# Substitutions in a minibinder against Tepidibacter FlgN

The target was the FlgN protein from Tepidibacter.

Target sequence: MNIRELINFLIQITQKKYNLMNEIYEISKMQKIELENNNVDLLLRHVEEKQEKIEEVNELDKKFYSIYIKLKEELGIIDIENIDTKKYPEIKELKNQVGNILDVIKKIDELDKINNNKVKEELDKVKEELNKVRNNKKNLKNGARAYKGYNSRYNHAQGVFVDYKK

Starting binder sequence: MSKEEKEKLEKLYKAVKKAIDNEDYEEARDLLEKAFEKGDVNAVEFKKRFKKDDEGIDEIIKLLVKLVIQLAVLVNNKNLSKLLN

Modelled complex:
């Protein structure tokens, strides 16, 4: 690839990343509502979708880094700020797109801090409920009932946890 | 539920609760994921128990599934933060 083709490829990767990150932000907005409404099934579904998009962003970041190193070598530069924008005006578009990504990162960070705090509050409530149930269970001795009649309608959640490890 | 399955669920509950009490949410998630991966307890069986039984053990299972989902949110966002920063 020549230098102009490298720059254009970086712009394409950055646009794809921007779109994915906006989708991630929308998922985080939906998760805020789901946390407020105690909708755990939708919350899990959106964790799965968010993870898929995170993996896509990670792959785009790997491609970006590979191409960016080639660009720096071809131009003999250390930093994107050293690129002559008169000779390569496309660098102005790339810098603008990176700025847009930084803005979306801030929005995601702020929203996910709010969501994380809500989750931690709900975790504390669940821990209290577990303690109450455990104490009542000991008083009832062994109330274990055989679980029966289950079927495959929850196979979706199993796949998420397996894929998560990769 | 067989005696073996009940024992596995009780061991899982105790280990997860200990990890949560220590605020080691990654350990709690790892314990649950390993149990699901081994087939000792799968997510379908975990979720389904919320619908079928409201005895004390079934309440524990309902709370554990809710914990798994809550921990998944935290781990998901931690991984995202690491990627973005």
């Amino acid at each position: 690839m020549n230098i102009r083709e490298l720059i254009n490829f970086l712009i394409q990767i950055t646009q794809k990343k921007y779109n994915l990150m906006n989708e991630i932000y929308e998922i985080s907005k939906m998760q805020k509502i789901e946390l407020e409404n105690n909708n755990v099934d939708l919350l899990l579904r959106h964790v799965e979708e968010k993870q898929e998009k995170i993996e896509e962003v990670n792959e785009l970041d790997k491609k970006f880094y590979s191409i960016y190193i080639k660009l720096k070598e071809e131009l003999g530069i250390i930093d994107i700020e050293n690129i002559d924008t008169k000779k390569y005006p496309e660098i102005k578009e790339l810098k603008n797109q990176v700025g847009n990504i930084l803005d979306v990162i801030k929005k995601i960070d702020e929203l996910d801090k709010i969501n994380n705090n809500k989750v931690k509050e709900e975790l504390d409530k669940v821990k209290e409920e577990l303690n109450k149930v455990r104490n009542n269970k000991k008083n009832l001795k062994n109330g274990a009932r055989a679980y029966k009649g289950y079927n495959s309608r929850y196979n979706h959640a199993q796949g998420v946890f397996v894929d998560y490890k990769k | 539920m067989s005696k073996e399955e009940k024992e596995k669920l009780e061991k899982l509950y105790k280990a997860v609760k200990k990890a949560i009490d220590n605020e080691d949410y990654e350990e709690a998630r790892d314990l649950l994921e390993k149990a699901f991966e081994k087939g000792d307890v799968n997510a379908v069986e975990f979720k389904k128990r919320f619908k079928k039984d409201d005895e004390g053990i079934d309440e524990i299972i309902k709370l554990l599934v809710k914990l798994v989902i809550q921990l998944a949110v935290l781990v998901n966002n931690k991984n995202l933060s690491k990627l973005l920063n």

All structures and binding effects here were computed rather than measured, and may be mistaken.

## Helix 4 near target Leu130

The first mutant carried Leu63→Trp in binder helix 4, where leucine rested against target Val126, Glu129 and Leu130. Against the running best, at this point the starting design, predicted binding was weaker. The mutant could not be placed reliably on the target, so its contacts were unknown. The large indole ring may have been too much for a space that suited leucine.

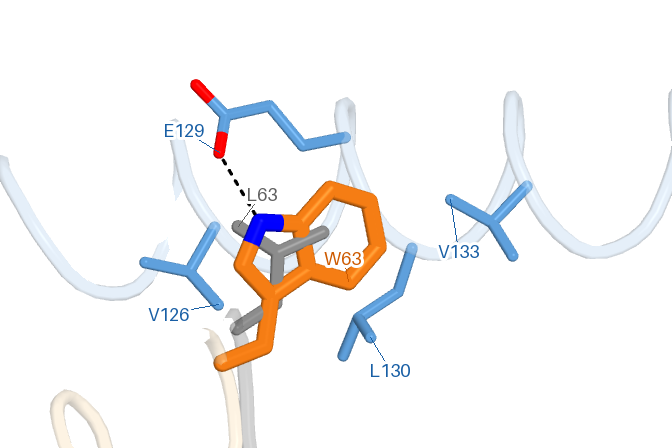
Binder Leu63→Trp, with the old side chain in gray, the new one in orange, and target Val126, Glu129, Leu130 and Val133 in blue. In every panel, a dashed line is a polar contact in that particular model; the description keeps to bonds found in a majority of the models.

Leu63→Phe put a smaller aromatic ring in place of the same leucine. Given this substitution, modelled binding to the target dropped. Again no dependable binding arrangement emerged. Both rings were hydrophobic, which suggested that leucine's size and branched shape mattered here, and Leu63 stayed.

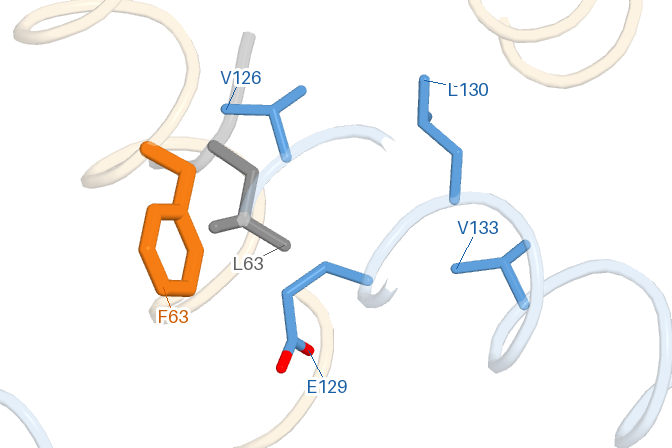
Binder Leu63→Phe beside target Val126, Glu129, Leu130 and Val133.

## Helix 1 and the middle of helix 4

Lys6→Ser changed a residue in binder helix 1 that had no consistent contact with the target. Its predicted effect was to leave binding about as it was. Serine made no lasting contact either, although the binder shifted and its Gln70 drew away from target Glu122 and Leu123. Position 6 probably lay too far from the target to matter much, and the substitution was dropped.

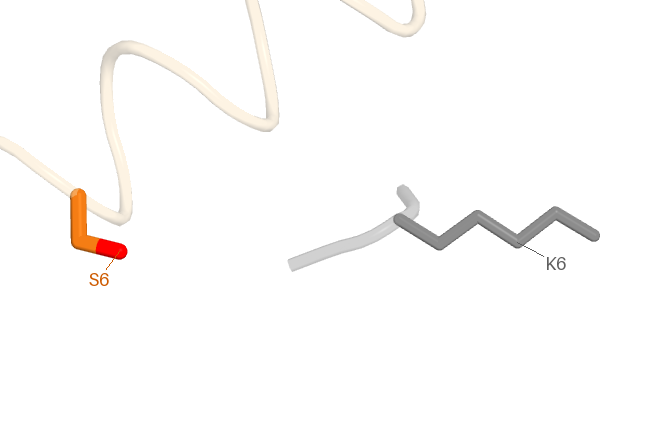
Binder Lys6→Ser, with the old binder overlaid on the new pose and no target residue near enough to draw.

Gln70→Leu replaced a polar helix 4 residue that lay against target Glu122 and Leu123. In this mutant, computed target binding was enhanced, and it became the running best. Leucine kept both neighbors and added target Val119. As the binder resettled, its Glu33 formed a salt bridge with target Lys127 and its Val44 met target Leu44. The likely reason was that the nonpolar surface of target Val119 and Leu123 suited a hydrocarbon better than an amide, which is costly to remove from water.

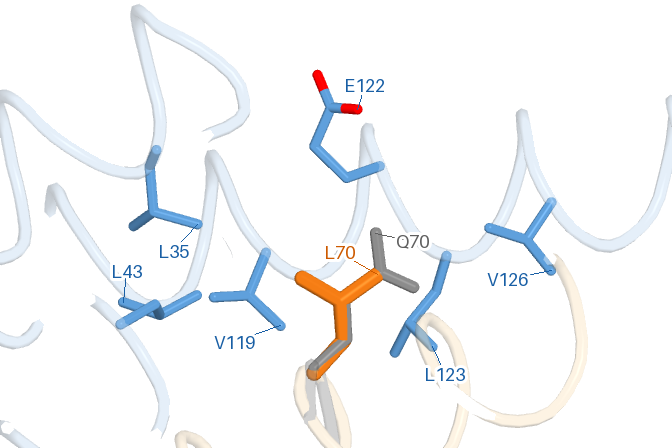
Binder Gln70→Leu among target Leu35, Leu43, Val119, Glu122, Leu123 and Val126.

## Helices 2 and 3, and positions 76 and 69

Arg29→Gln removed a positive charge from binder helix 2, where arginine touched target Lys127. Compared with the running best, predicted binding was equivalent. Glutamine touched the same lysine, so either long polar side chain seemed adequate. Arg29 was retained.

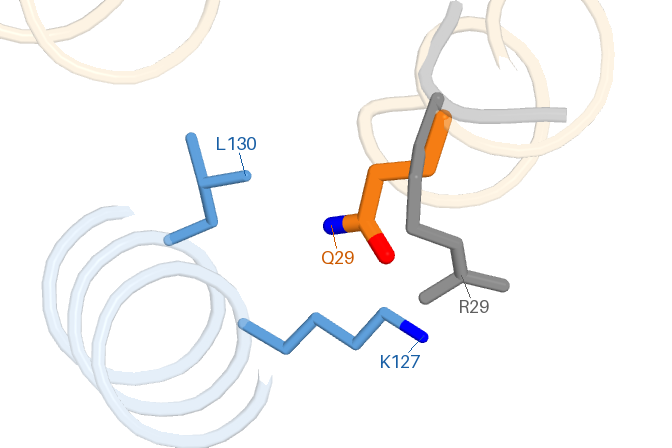
Binder Arg29→Gln near target Lys127 and Leu130.

Lys47→Ala shortened a binder helix 3 residue that had formed a salt bridge with target Asp41. With this substitution, modelled binding stayed level, and the running best was unchanged. Alanine contacted target Leu44, which binder Val44 no longer did. Binder Lys51 paired with target Asp41, and binder Lys48 with target Glu48, so neighboring lysines may have made up for the missing bridge.

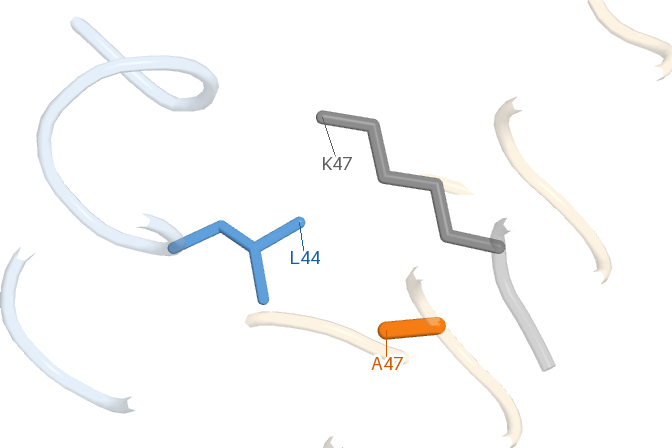
Binder Lys47→Ala beside target Leu44, with the old binder overlaid on the new pose.

Asn76→Tyr altered a helix 4 residue that sat against target Val47 and Lys50 and hydrogen-bonded to target Gln51. What it did to predicted binding was weaken it sharply, and it was discarded. Tyrosine touched target Val47 and Gln51, without the hydrogen bond or the Lys50 contact. Binder Leu74 and Asn77 gained packing against target Lys120 and Asn116, respectively, but binder Leu80 lost target Ile24. The bulky ring probably disturbed the seating of this end of the helix.

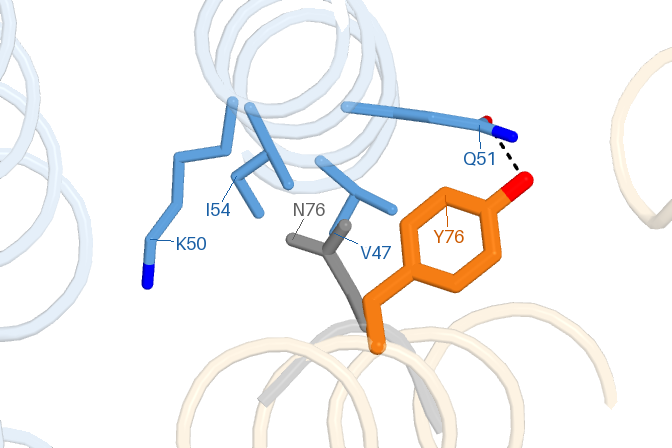
Binder Asn76→Tyr with target Val47, Lys50, Gln51 and Ile54.

Val44→Ile added a carbon to a binder helix 3 side chain lying against target Leu44 and Glu48. The mutant's computed binding was preserved. Isoleucine had the same partners, so the extra bulk apparently found nothing useful to cover. The binder kept valine.

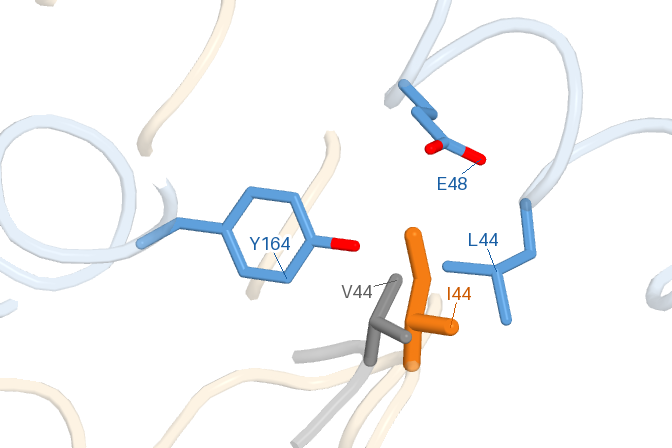
Binder Val44→Ile with target Leu44, Glu48 and Tyr164.

Asn76→Pro replaced the asparagine that faced target Val47, Lys50 and Gln51. Relative to the running best, predicted binding was far weaker, and the mutant was set aside. Proline still touched target Val47 and Lys50, but the binder moved. Its Glu33 lost the bridge to target Lys127, and its Val44 left target Leu44 and Glu48. Proline lacks the backbone amide hydrogen that a helix relies on, so it likely distorted helix 4.

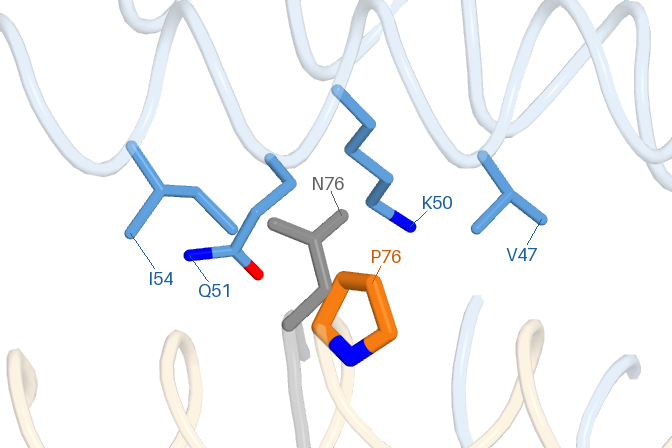
Binder Asn76→Pro with target Val47, Lys50, Gln51 and Ile54.

Glu33→Thr exchanged the helix 2 carboxylate that paired with target Lys127 for a short, neutral group. Given this substitution, expected binding held level. Threonine had no persistent target contact. The salt bridge seemed to contribute little, as is common for ion pairs exposed to water. Glu33 remained in the running best.

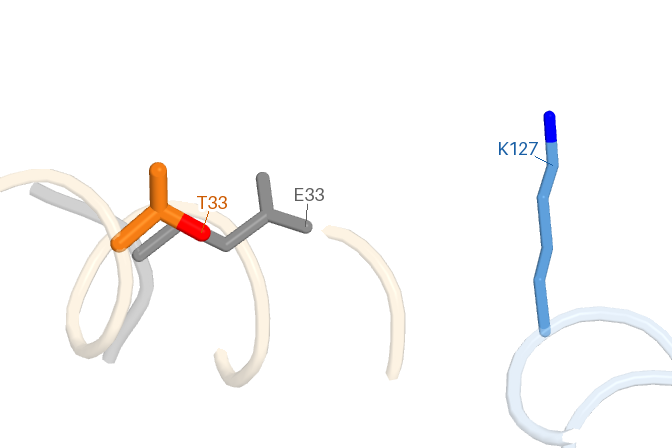
Binder Glu33→Thr near target Lys127.

Ile69→Tyr changed a helix 4 residue nestled against target Val40, Leu43 and Leu44. Its modelled effect was to weaken binding, so Ile69 stayed. Tyrosine kept target Val40 and Leu44 but lost Leu43, and the binder shifted. Helix 1 gained contacts, including a bridge from binder Glu10 to target Arg134, while binder Tyr25, Glu33 and Val44 parted from target Arg134, Lys127 and Leu44, respectively. This aliphatic patch probably fitted a compact, branched side chain better than a long ring with a polar tip.

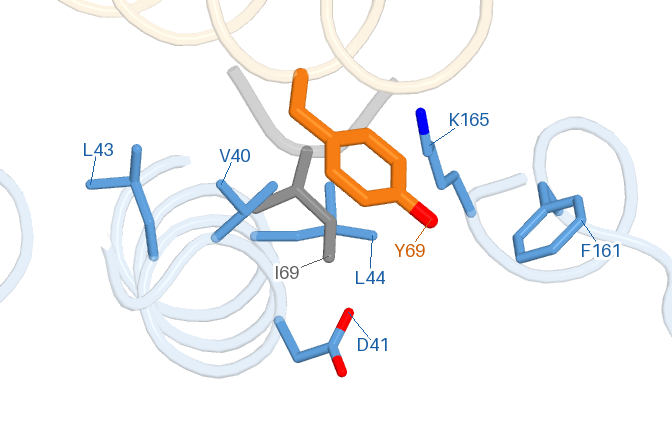
Binder Ile69→Tyr among target Val40, Asp41, Leu43, Leu44, Phe161 and Lys165.

## The loop before helix 4

Ile57→Gly removed the side chain of a binder loop residue that had no regular contact with the target. In this mutant, predicted binding was enhanced, making it the running best. Glycine also stayed clear of the target, while binder Ile60 gained target Leu130 and binder Glu33 lost its bridge to target Lys127. These contacts did not clearly explain the gain. Glycine's backbone freedom may have eased the turn into helix 4.

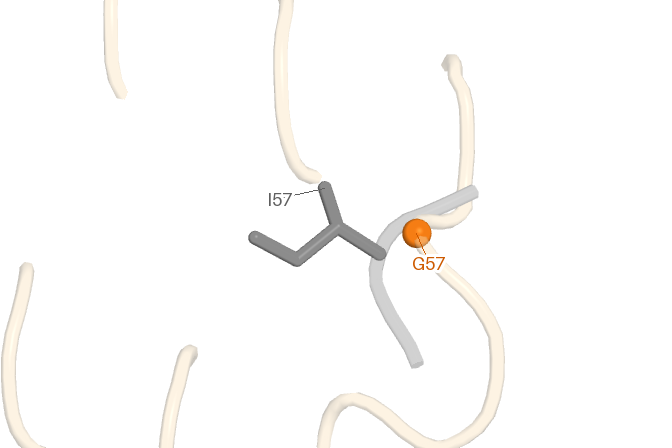
Binder Ile57→Gly, with no target residue near enough to draw.

## Around target Lys127, Asp41 and Val47

Arg29→Gln was tried again, now alongside Leu70 and Gly57, with the arginine lying against the like-charged target Lys127. Versus the running best, computed binding was equivalent. Glutamine hydrogen-bonded to that lysine, and binder Glu26 formed a salt bridge with it. Binder Glu23 traded target Lys141 for Lys138 and Arg134, while binder Tyr25 lost target Arg134 and Lys137. The gains and losses may have cancelled, and the substitution was not carried forward.

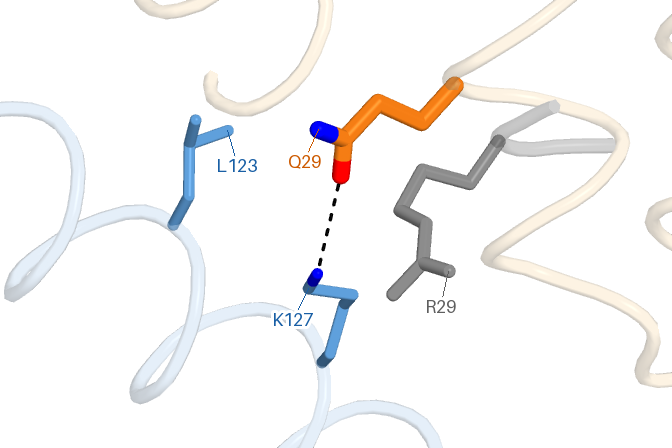
Binder Arg29→Gln near target Leu123 and Lys127, with the old binder overlaid on the new pose.

Lys47→Ala was also repeated on this background, where the lysine still bridged to target Asp41. With the substitution, predicted binding rose, and the mutant became the running best. Alanine contacted target Leu44, and binder Lys48 and Glu33 formed salt bridges with target Glu48 and Lys127, respectively. Binder Tyr25 and Ile60 lost target Leu130, and binder Val44 lost target Leu44. The local changes resembled those of the earlier, neutral attempt and did not account for the difference. The benefit may have depended on Gly57, the only difference between the two backgrounds.

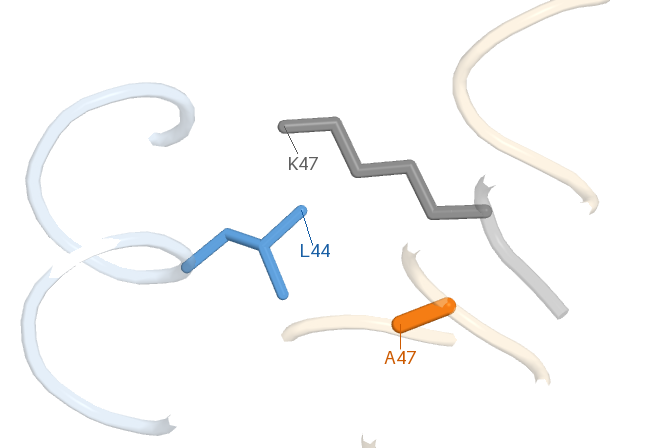
Binder Lys47→Ala beside target Leu44, with the old binder superimposed on the new pose.

Asn76→Val placed a small, branched hydrocarbon where asparagine touched target Val47 and Lys50 and hydrogen-bonded to target Gln51. What this did to modelled binding was strengthen it, and it was kept. Valine lay against the same residues without the hydrogen bond. Binder Val44 also reached target Val47 and Gln51, and binder Lys48 reached target Leu44. Taken with tyrosine and proline, this suggested that a compact nonpolar fit on an intact helix mattered more than the hydrogen bond.

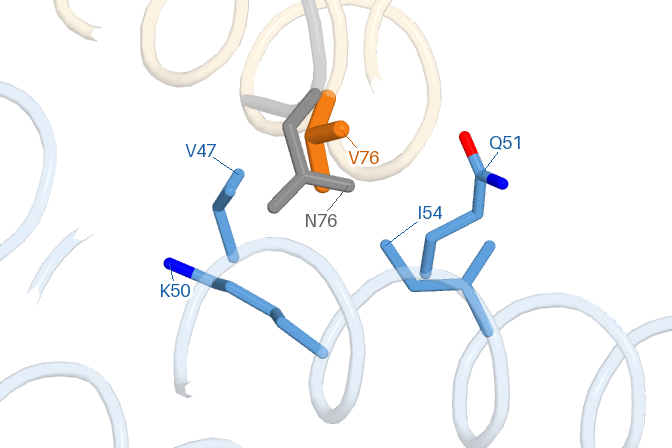
Binder Asn76→Val with target Val47, Lys50, Gln51 and Ile54.

## The whole interface

The best design combined Lys47→Ala, Ile57→Gly, Gln70→Leu and Asn76→Val, and its predicted binding was far stronger than that of the start.

Final binder sequence: MSKEEKEKLEKLYKAVKKAIDNEDYEEARDLLEKAFEKGDVNAVEFAKRFKKDDEGGDEIIKLLVKLVILLAVLVVNKNLSKLLN

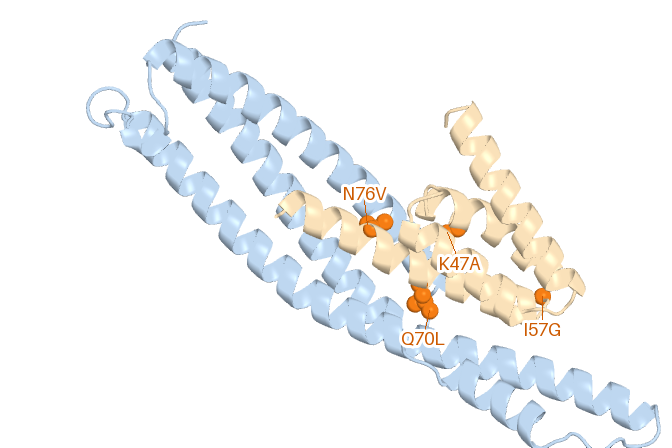
The final complex, with the target in pale blue, the binder in pale orange, and side chains that differ from the start as orange spheres.

The predictions favored a long, mostly aliphatic face on binder helix 4. Leu63, Ile69, Leu70 and Val76 were the best residues tried at their positions. Binder Leu67, Val73, Leu74, Leu80, Leu83 and Leu84 extended that face, and Asn77 hydrogen-bonded to target Lys50 and Asn116, though none of these was varied. Away from this helix, the predictions favored glycine at binder position 57 and, with it present, alanine at 47. The substitutions tried at binder positions 6, 29, 33 and 44 made little difference.

The predictions argued against aromatic rings at binder positions 63, 69 and 76, and against proline at 76. Where helix 4 met the target's valines and leucines, they favored branched nonpolar side chains of modest size.